# Minibinder substitutions against molybdopterin converting factor subunit 1

The target was molybdopterin converting factor subunit 1 from Rhodobacterales.

Target sequence: MQVYYFSWVREKVGTGQEEIQTNSNTVKDLIDELSSKGENYTLAFSNLEHIKVAVDQVFVSDFNHPIKNAKEIAFFPPVTGG

Starting binder sequence: METLKEVARRILRALIRLQRLVEEVSDDEMDKVDKYVDEFLSLLDSVDEDNVSEEQMREFMEIEKEIEKEVEELERLLQ

Co-folded model of the target and the binder:
């Protein structure tokens, strides 16, 4: 599974993309798994309130969205308040 | 009739390509990628996905064109 990170999520993680082997079944489970990889990941996902996620190039609003068959997931920061 | 989901998918794909190319060619241009991401997300957050106006749809398509132009330019440099 390819994971893409944009903007300050990319800056905190330290890369814009990586391949992840995962047994996670939902977006939420993947975020929890990624958040545990290290301090930079924990920091990147510490403000989950409005983080945007796209699964196979489709934005999802529900973090219970299944990912078992997903090929790509992209994480975006929340829109800055203007 | 083209939907917001279809246009957003193309923009997202173009952003992924652009970021990969910028990382390969010139990391100094990453601020440009981040600017396009911010424009796209701001516009996306401002619309009702079930009720997108023609003007809003044109704004999404303009963002797509700008990103694709940058992608094409960088791809040409790598040939």
């Amino acid at each position: 599974m390819q994971v893409y990170y944009f903007s300050w999520v990319r800056e905190k993680v330290g890369t814009g993309q990586e391949e992840i082997q995962t047994n996670s079944n939902t977006v939420k489970d993947l975020i929890d798994e990624l958040s545990s990889k290290g301090e930079n990941y924990t920091l990147a996902f510490s403000n989950l309130e409005h983080i945007k996620v796209a699964v196979d190039q489709v934005f999802v609003s529900d973090f219970n969205h299944p990912i078992k068959n997903a090929k790509e997931i992209a994480f975006f920061p929340p829109v800055t308040g203007g | 009739m083209e939907t917001l989901k279809e246009v957003a998918r193309r923009i997202l794909r173009a952003l992924i390509r652009l970021q990969r190319l910028v990382e390969e060619v010139s990391d100094d241009e990453m601020d440009k990628v981040d600017k396009y991401v911010d424009e796209f997300l701001s516009l996306l957050d401002s619309v009702d996905e079930d009720n997108v106006s023609e003007e809003q749809m044109r704004e999404f398509m303009e963002i797509e064109k700008e990103i694709e132009k940058e992608v094409e330019e960088l791809e040409r440099l790598l040939q």

All structures and binding effects here, however plausible, were computed rather than measured.

## Step 1: D45A

Asp45, on the binder's second helix, rested against target Val79. Predicted binding was essentially unchanged with alanine, so the starting sequence remained the working design. Ala45 still reached Val79, suggesting that this contact needed no carboxylate.

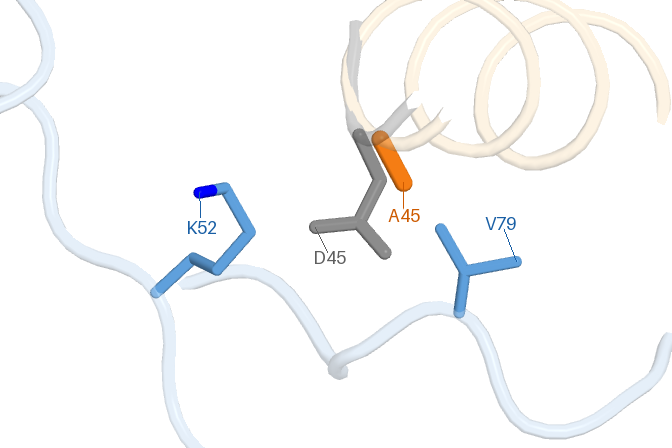
D45A beside target Lys52 and Val79, with the old side chain gray, the new one orange and target residues blue. Throughout, dashed lines are the polar contacts of just the one model drawn; only those that persist from model to model count as bonds in the text.

## Step 2: Q19L

On the binder's first helix, Gln19 hydrogen-bonded to the target's Arg10 and the backbone of Tyr5 and Gly16, and lay against Phe6. Leucine made little difference to predicted binding and was not kept. It gave up the hydrogen bonds but packed against target Tyr4, Phe6 and Gly16, so nonpolar contact probably compensated.

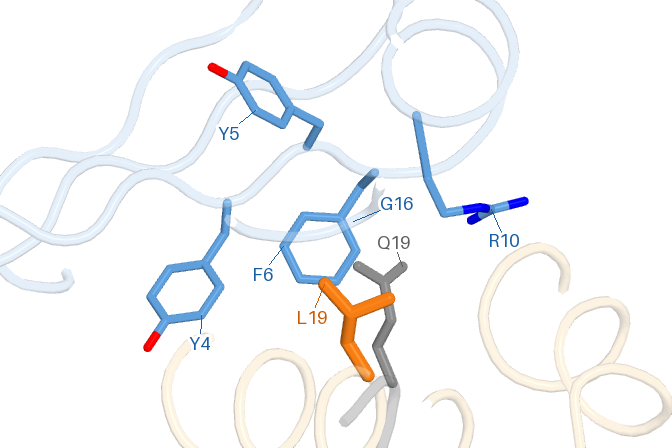
Q19L among target Tyr4, Tyr5, Phe6, Arg10 and Gly16.

## Step 3: L15S+E23D+D34Q+L44I

Binder Leu15 and Leu44 contacted target Phe6 and Phe59, respectively. Binder Glu23 hydrogen-bonded to the target's Gly16 backbone, while Asp34 touched target Ser7 and formed a salt bridge with Arg10, near the like-charged Glu11.

Predicted binding was far weaker, and the set was dropped. Ser15 offered Phe6 a much smaller surface, and Asp23 and Ile44 only grazed the target. Gln34 hydrogen-bonded to Ser7 but lost the salt bridge, which binder Asp27 took up, and binder Gln19 lost its bond to Arg10. Any of these changes could have contributed.

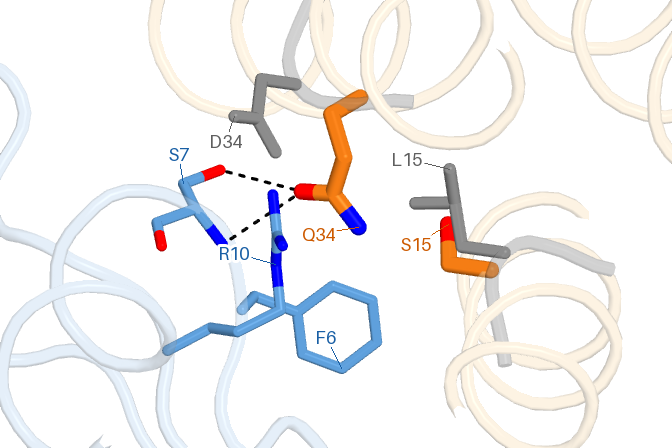
D34Q and L15S with target Phe6, Ser7 and Arg10.

## Step 4: R9Q+L12T+E23K+F40I

The binder's Arg9 lay against target Gln57, Leu12 against Gln57, Phe59 and Phe76, and Phe40 against Phe59; Glu23 bonded to the target's Gly16 backbone. The variant was predicted to bind about as well and was not adopted. Gln9 touched Gln57 and Val58, Thr12 kept only Gln57, and Lys23 and Ile40 had no stable partner. The lost contacts were apparently dispensable, unless gains masked their cost.

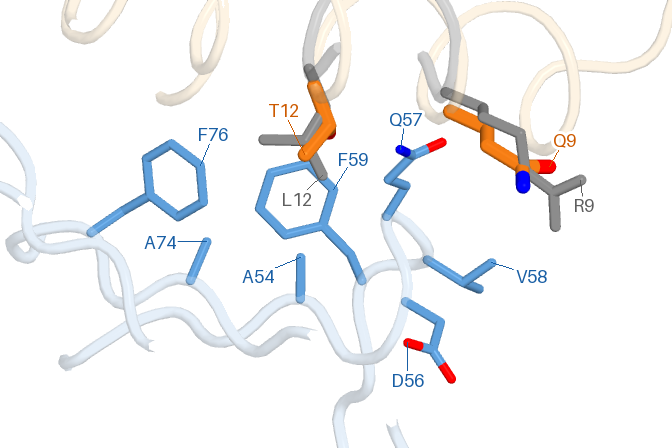
L12T and R9Q near target Gln57, Val58, Phe59 and Phe76.

## Step 5: M30F

Met30, in the binder's second helix, leaned on target Arg10. Phenylalanine left predicted binding about level and was set aside. Its ring met the same arginine, which probably accepted either large nonpolar neighbor.

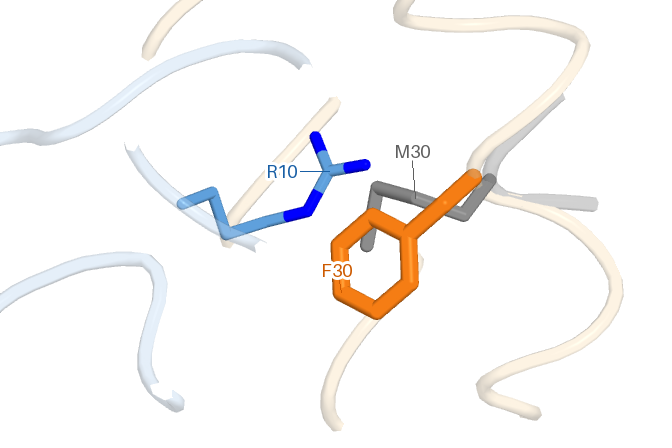
M30F next to target Arg10.

## Step 6: L12I

Leu12, in the binder's first helix, contacted target Gln57, Phe59 and Phe76. With isoleucine, predicted binding was stronger, and this variant became the working design. Ile12 had the same partners, while binder Leu41 shifted from target Phe59 to Pro77. That shift had also occurred in step 4, so the contacts did not explain the gain; the differently branched side chain may simply have fitted better.

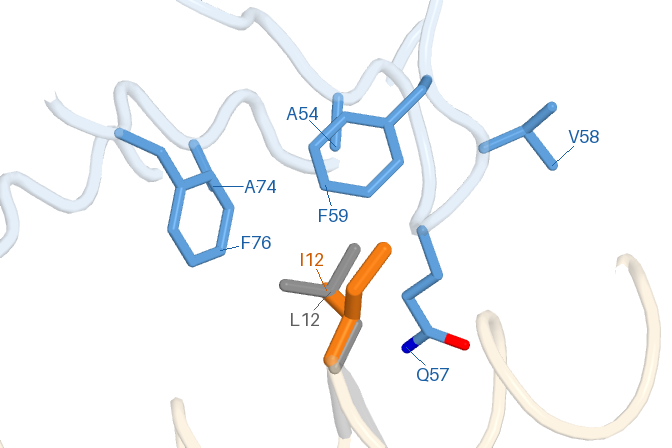
L12I with target Ala54, Gln57, Phe59 and Phe76.

## Step 7: R13E+I16V+E23Y+L44Q

Binder Arg13 and Glu23 hydrogen-bonded to target Gln57 and the Gly16 backbone, respectively. Binder Ile16 covered target Tyr4 and Phe6, and Leu44 met Phe59.

Together the substitutions weakened predicted binding and were discarded. Glu13 scarcely reached Gln57, whereas Tyr23 preserved the backbone bond. Val16 and Gln44 kept their aromatic partners, but one was smaller and the other more polar than before, so poorer hydrophobic packing may have contributed.

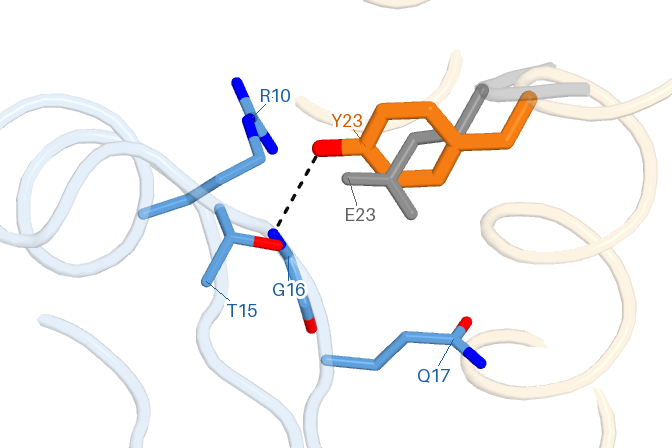
E23Y near target Arg10, Thr15, Gly16 and Gln17.

## Step 8: R13M+L15Y+I16F+D38E

Binder Arg13 bonded to target Gln57, Leu15 and Ile16 shared target Phe6, and Ile16 also touched Tyr4. Binder Asp38 had no lasting contact.

This combination was predicted to bind much more weakly and was not carried forward. Met13 touched Gln57 without a hydrogen bond, Phe16 kept both aromatic partners, and Glu38 brushed target Ser7. Tyr15 gained hydrogen bonds to the target's Ser7 backbone and Arg10, but binder Gln19 lost its own to Arg10. The added rings may have crowded Phe6, although no substitution was tested alone.

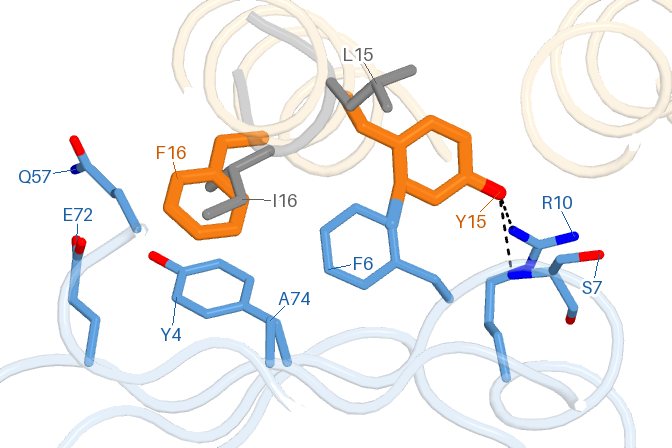
I16F and L15Y around target Tyr4, Phe6, Ser7 and Arg10.

## Step 9: R20K+D38H+L41W+L44Y

Binder Arg20 lay against target Tyr4 and Gln17. On the binder's second helix, Asp38 had no steady partner, Leu41 touched target Lys52, Phe76 and Pro77, and Leu44 touched Phe59.

Stronger predicted binding made this the new working design. Trp41 spanned Lys52, Phe59 and Phe76, Tyr44 stayed on Phe59, Lys20 retained Tyr4, and His38 grazed target Val79. Binder Asp45 gained a salt bridge with Lys52, while Ile12 and Phe40 lost Phe76 and Phe59, respectively. Broad rings plausibly suited this aromatic patch, but the credit belonged to the set as a whole.

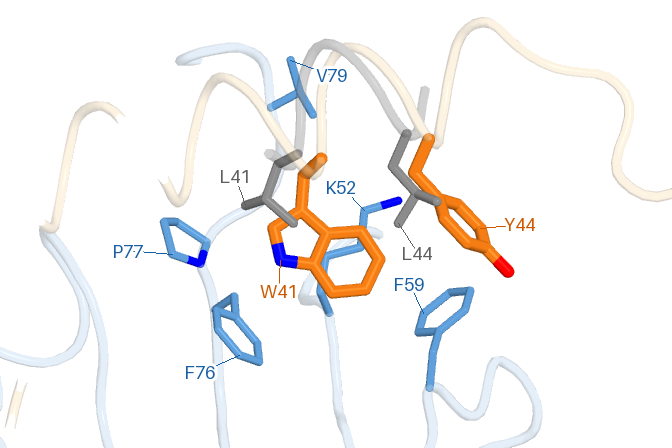
L41W and L44Y with target Lys52, Phe59, Phe76, Pro77 and Val79.

## Step 10: R9V

Binder Arg9 now hydrogen-bonded to the target's Asp56 backbone and lay along Gln57 and Val58. Valine had no clear effect on predicted binding and was not retained. It preserved the packing without the hydrogen bond, which therefore seemed to add little.

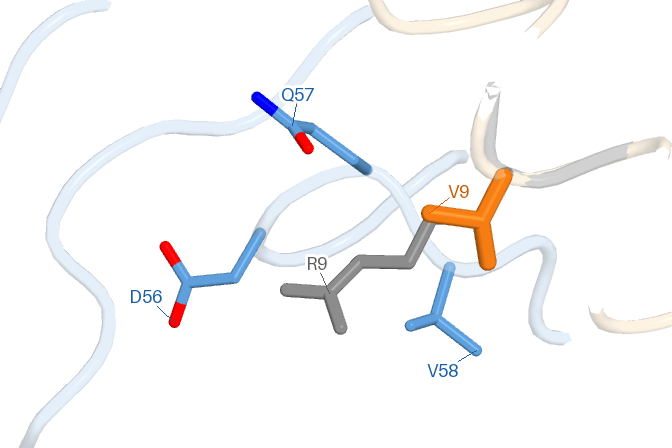
R9V beside target Asp56, Gln57 and Val58.

## Step 11: Q19N

Binder Gln19 still bonded to the target's Arg10 and the Tyr5 and Gly16 backbone, alongside Phe6. Shortening it to asparagine gave weaker predicted binding, so glutamine stayed. Only the Phe6 contact survived. Asparagine was probably too short to make the hydrogen bonds and too polar to replace them with packing, as leucine had.

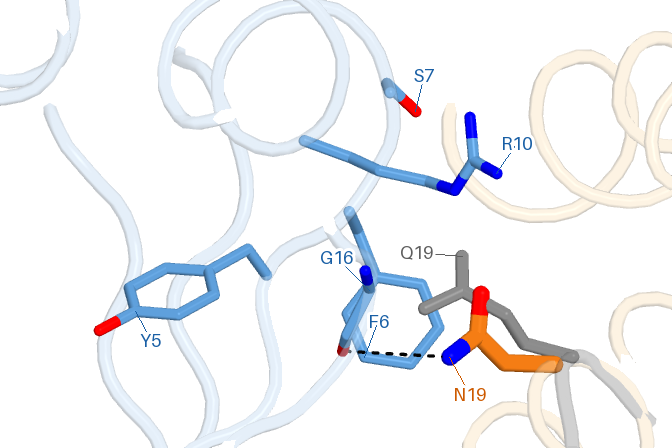
Q19N among target Tyr5, Phe6, Ser7, Arg10 and Gly16.

## Step 12: E23F

Binder Glu23 hydrogen-bonded to target Gln17 and the Gly16 backbone. Predicted binding held steady with phenylalanine, and the working design stood. The ring settled against target Arg10 and Gly16, and binder Ile12 regained target Phe76, perhaps offsetting the lost bonds.

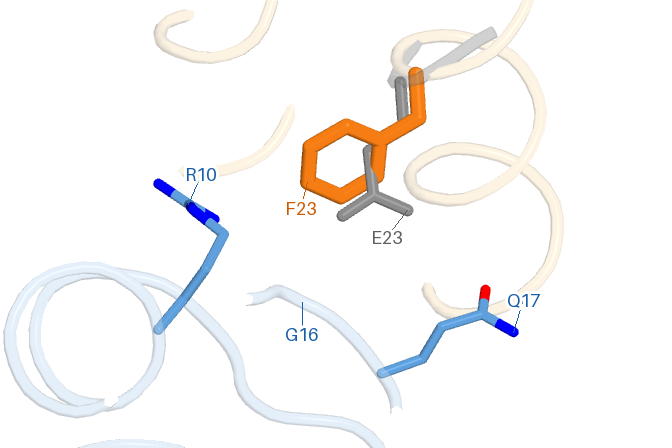
E23F with target Arg10, Gly16 and Gln17.

## Step 13: R9Y+M30L+D34E+E49D

Binder Arg9 engaged target Asp56, Gln57 and Val58. Binder Met30 touched target Arg10, Asp34 paired with that arginine and touched Ser7, and Glu49, in a loop, skimmed target Phe59.

The result was weaker predicted binding, and the set was rejected. Tyr9 hydrogen-bonded to Gln57, Leu30 stayed on Arg10, and Asp49 lost contact. Glu34 kept its charge but not the salt bridge; Arg10 paired with binder Glu23 instead and lost its bond to Gln19. This rearrangement, resembling step 3, was a possible cause.

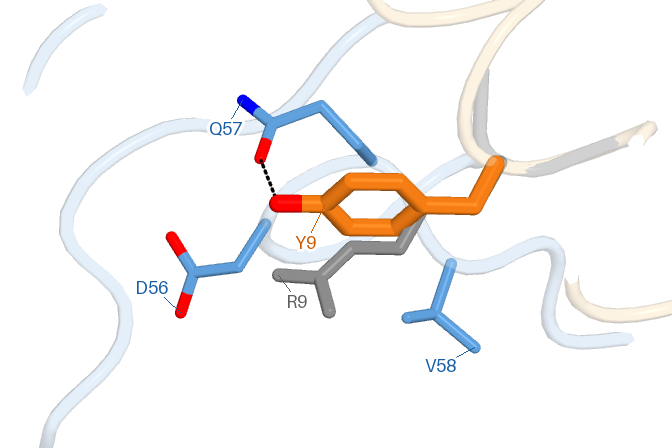
R9Y beside target Asp56, Gln57 and Val58.

## Step 14: I12D+Q19E+E23L+D34N

Binder Ile12 sat against target Ala54 and Gln57. Binder Gln19 and Glu23 hydrogen-bonded around target Gly16, and Gln19 and Asp34 both held target Arg10.

Predicted binding became far weaker, and the variant was abandoned. It could not be placed reliably on the target, so its contacts were unknown. On chemical grounds, Asp12 would put charge in a packing site, Glu19 could not normally donate hydrogen bonds, and Asn34 could not form a salt bridge.

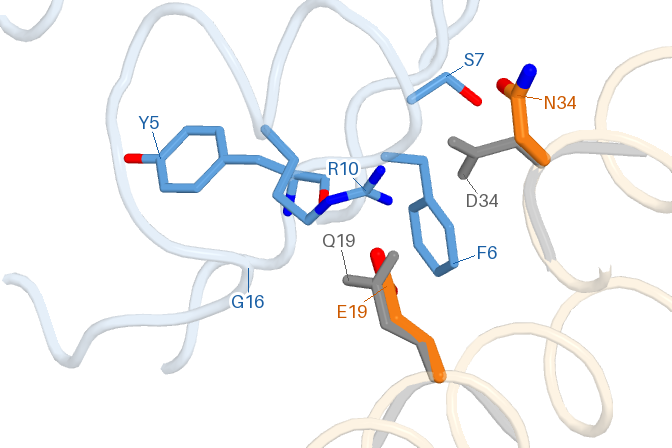
Q19E and D34N, laid onto the earlier design's pose, near target Tyr5, Phe6, Ser7, Arg10 and Gly16.

## Step 15: S42T

Ser42, on the binder's second helix, had only a glancing contact with target Val79. Threonine gave much the same predicted binding and was not taken up. The contact remained marginal, so the added methyl group probably had little to rest on.

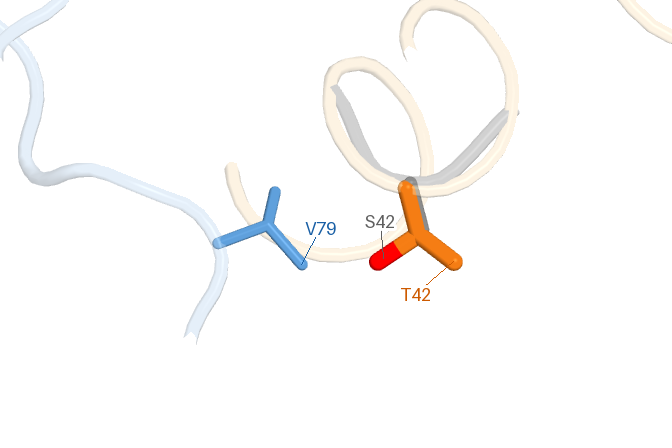
S42T near target Val79.

## Step 16: R13F+I16V+K20E+M30K

The binder's Arg13 touched target Gln57, Ile16 touched Tyr4 and Phe6, Lys20 touched Tyr4, and Met30 touched Arg10.

Binding was predicted to be weaker, leaving the working design in place. Phe13 and Val16 kept their partners and Glu20 added a hydrogen bond to Tyr4, but Lys30 hardly met Arg10, and binder Glu23 lost its hydrogen bonds. Repulsion between Lys30 and Arg10 was one possible cause; the smaller Val16, shared with step 7, was another.

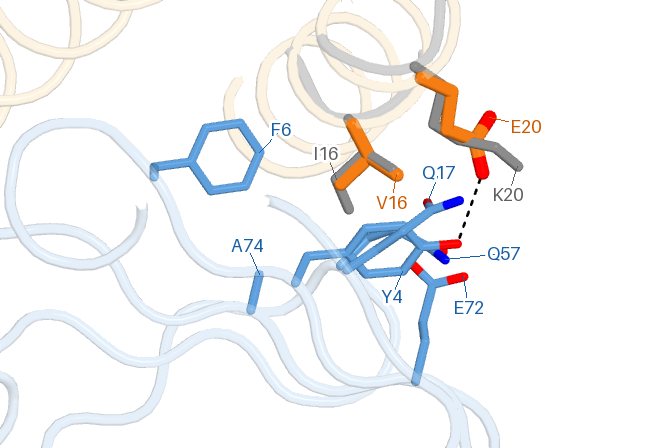
I16V and K20E near target Tyr4, Phe6 and Gln17.

## Step 17: R13K

Binder Arg13 rested on target Gln57. Lysine produced no appreciable change in predicted binding and was not kept. It made the same contact, suggesting that the guanidinium group was unnecessary.

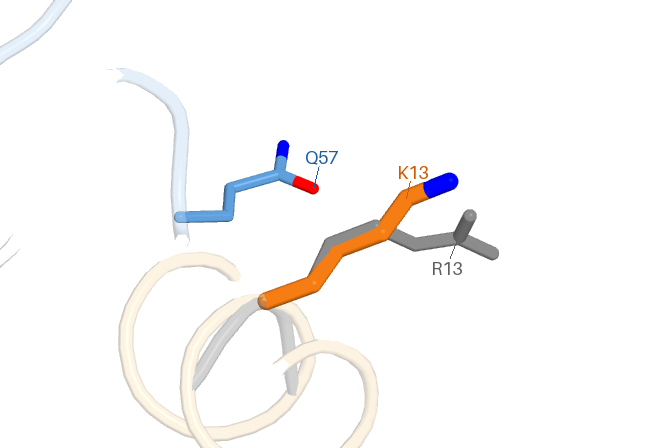
R13K beside target Gln57.

## Final design

The best design came from step 9 and carried L12I+R20K+D38H+L41W+L44Y. Its interface was modelled with confidence, and its predicted binding was far stronger than that of the starting binder.

Final binder sequence: METLKEVARRIIRALIRLQKLVEEVSDDEMDKVDKYVHEFWSLYDSVDEDNVSEEQMREFMEIEKEIEKEVEELERLLQ

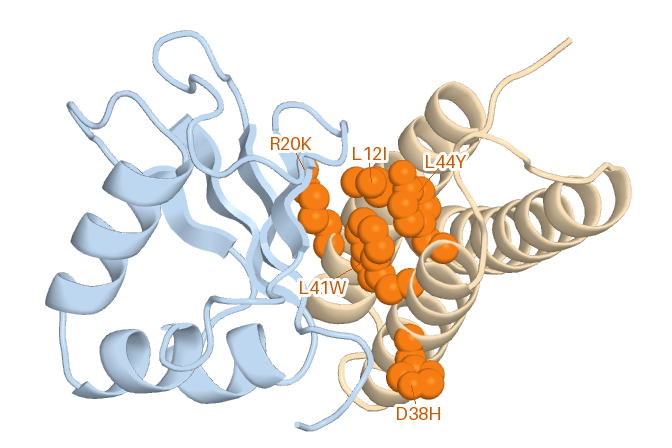
The final complex, with the target pale blue, the binder pale orange and side chains that differ from the start as orange spheres.

## What the predictions favored

The predictions favored hydrophobic cover over the target's aromatic residues. Binder Leu15, Ile16, Val33 and Val37 surrounded target Phe6, with Ile16 also on Tyr4. Every set that shrank or enlarged Leu15 or Ile16 had weaker predicted binding, arguing for medium aliphatic side chains there. Binder Trp41 and Tyr44, introduced within one favorable set, covered the patch formed by target Phe59 and Phe76. At binder position 12, near target Ala54 and Gln57, isoleucine was preferred to leucine, the only gain traced to a single substitution.

Binder position 19 needed either glutamine's reach to the target backbone or leucine's packing, and asparagine was disfavored. Binder Asp34 appeared worth keeping opposite target Arg10, since every set replacing it weakened predicted binding, though it was never changed alone. Methionine or phenylalanine at binder position 30 suited the same arginine.

Binder positions 9, 13, 23 and 42 tolerated the single substitutions tried, as did 45 before it paired with target Lys52. Charge at binder position 12 and lysine beside target Arg10 looked best avoided, although both appeared only in combinations.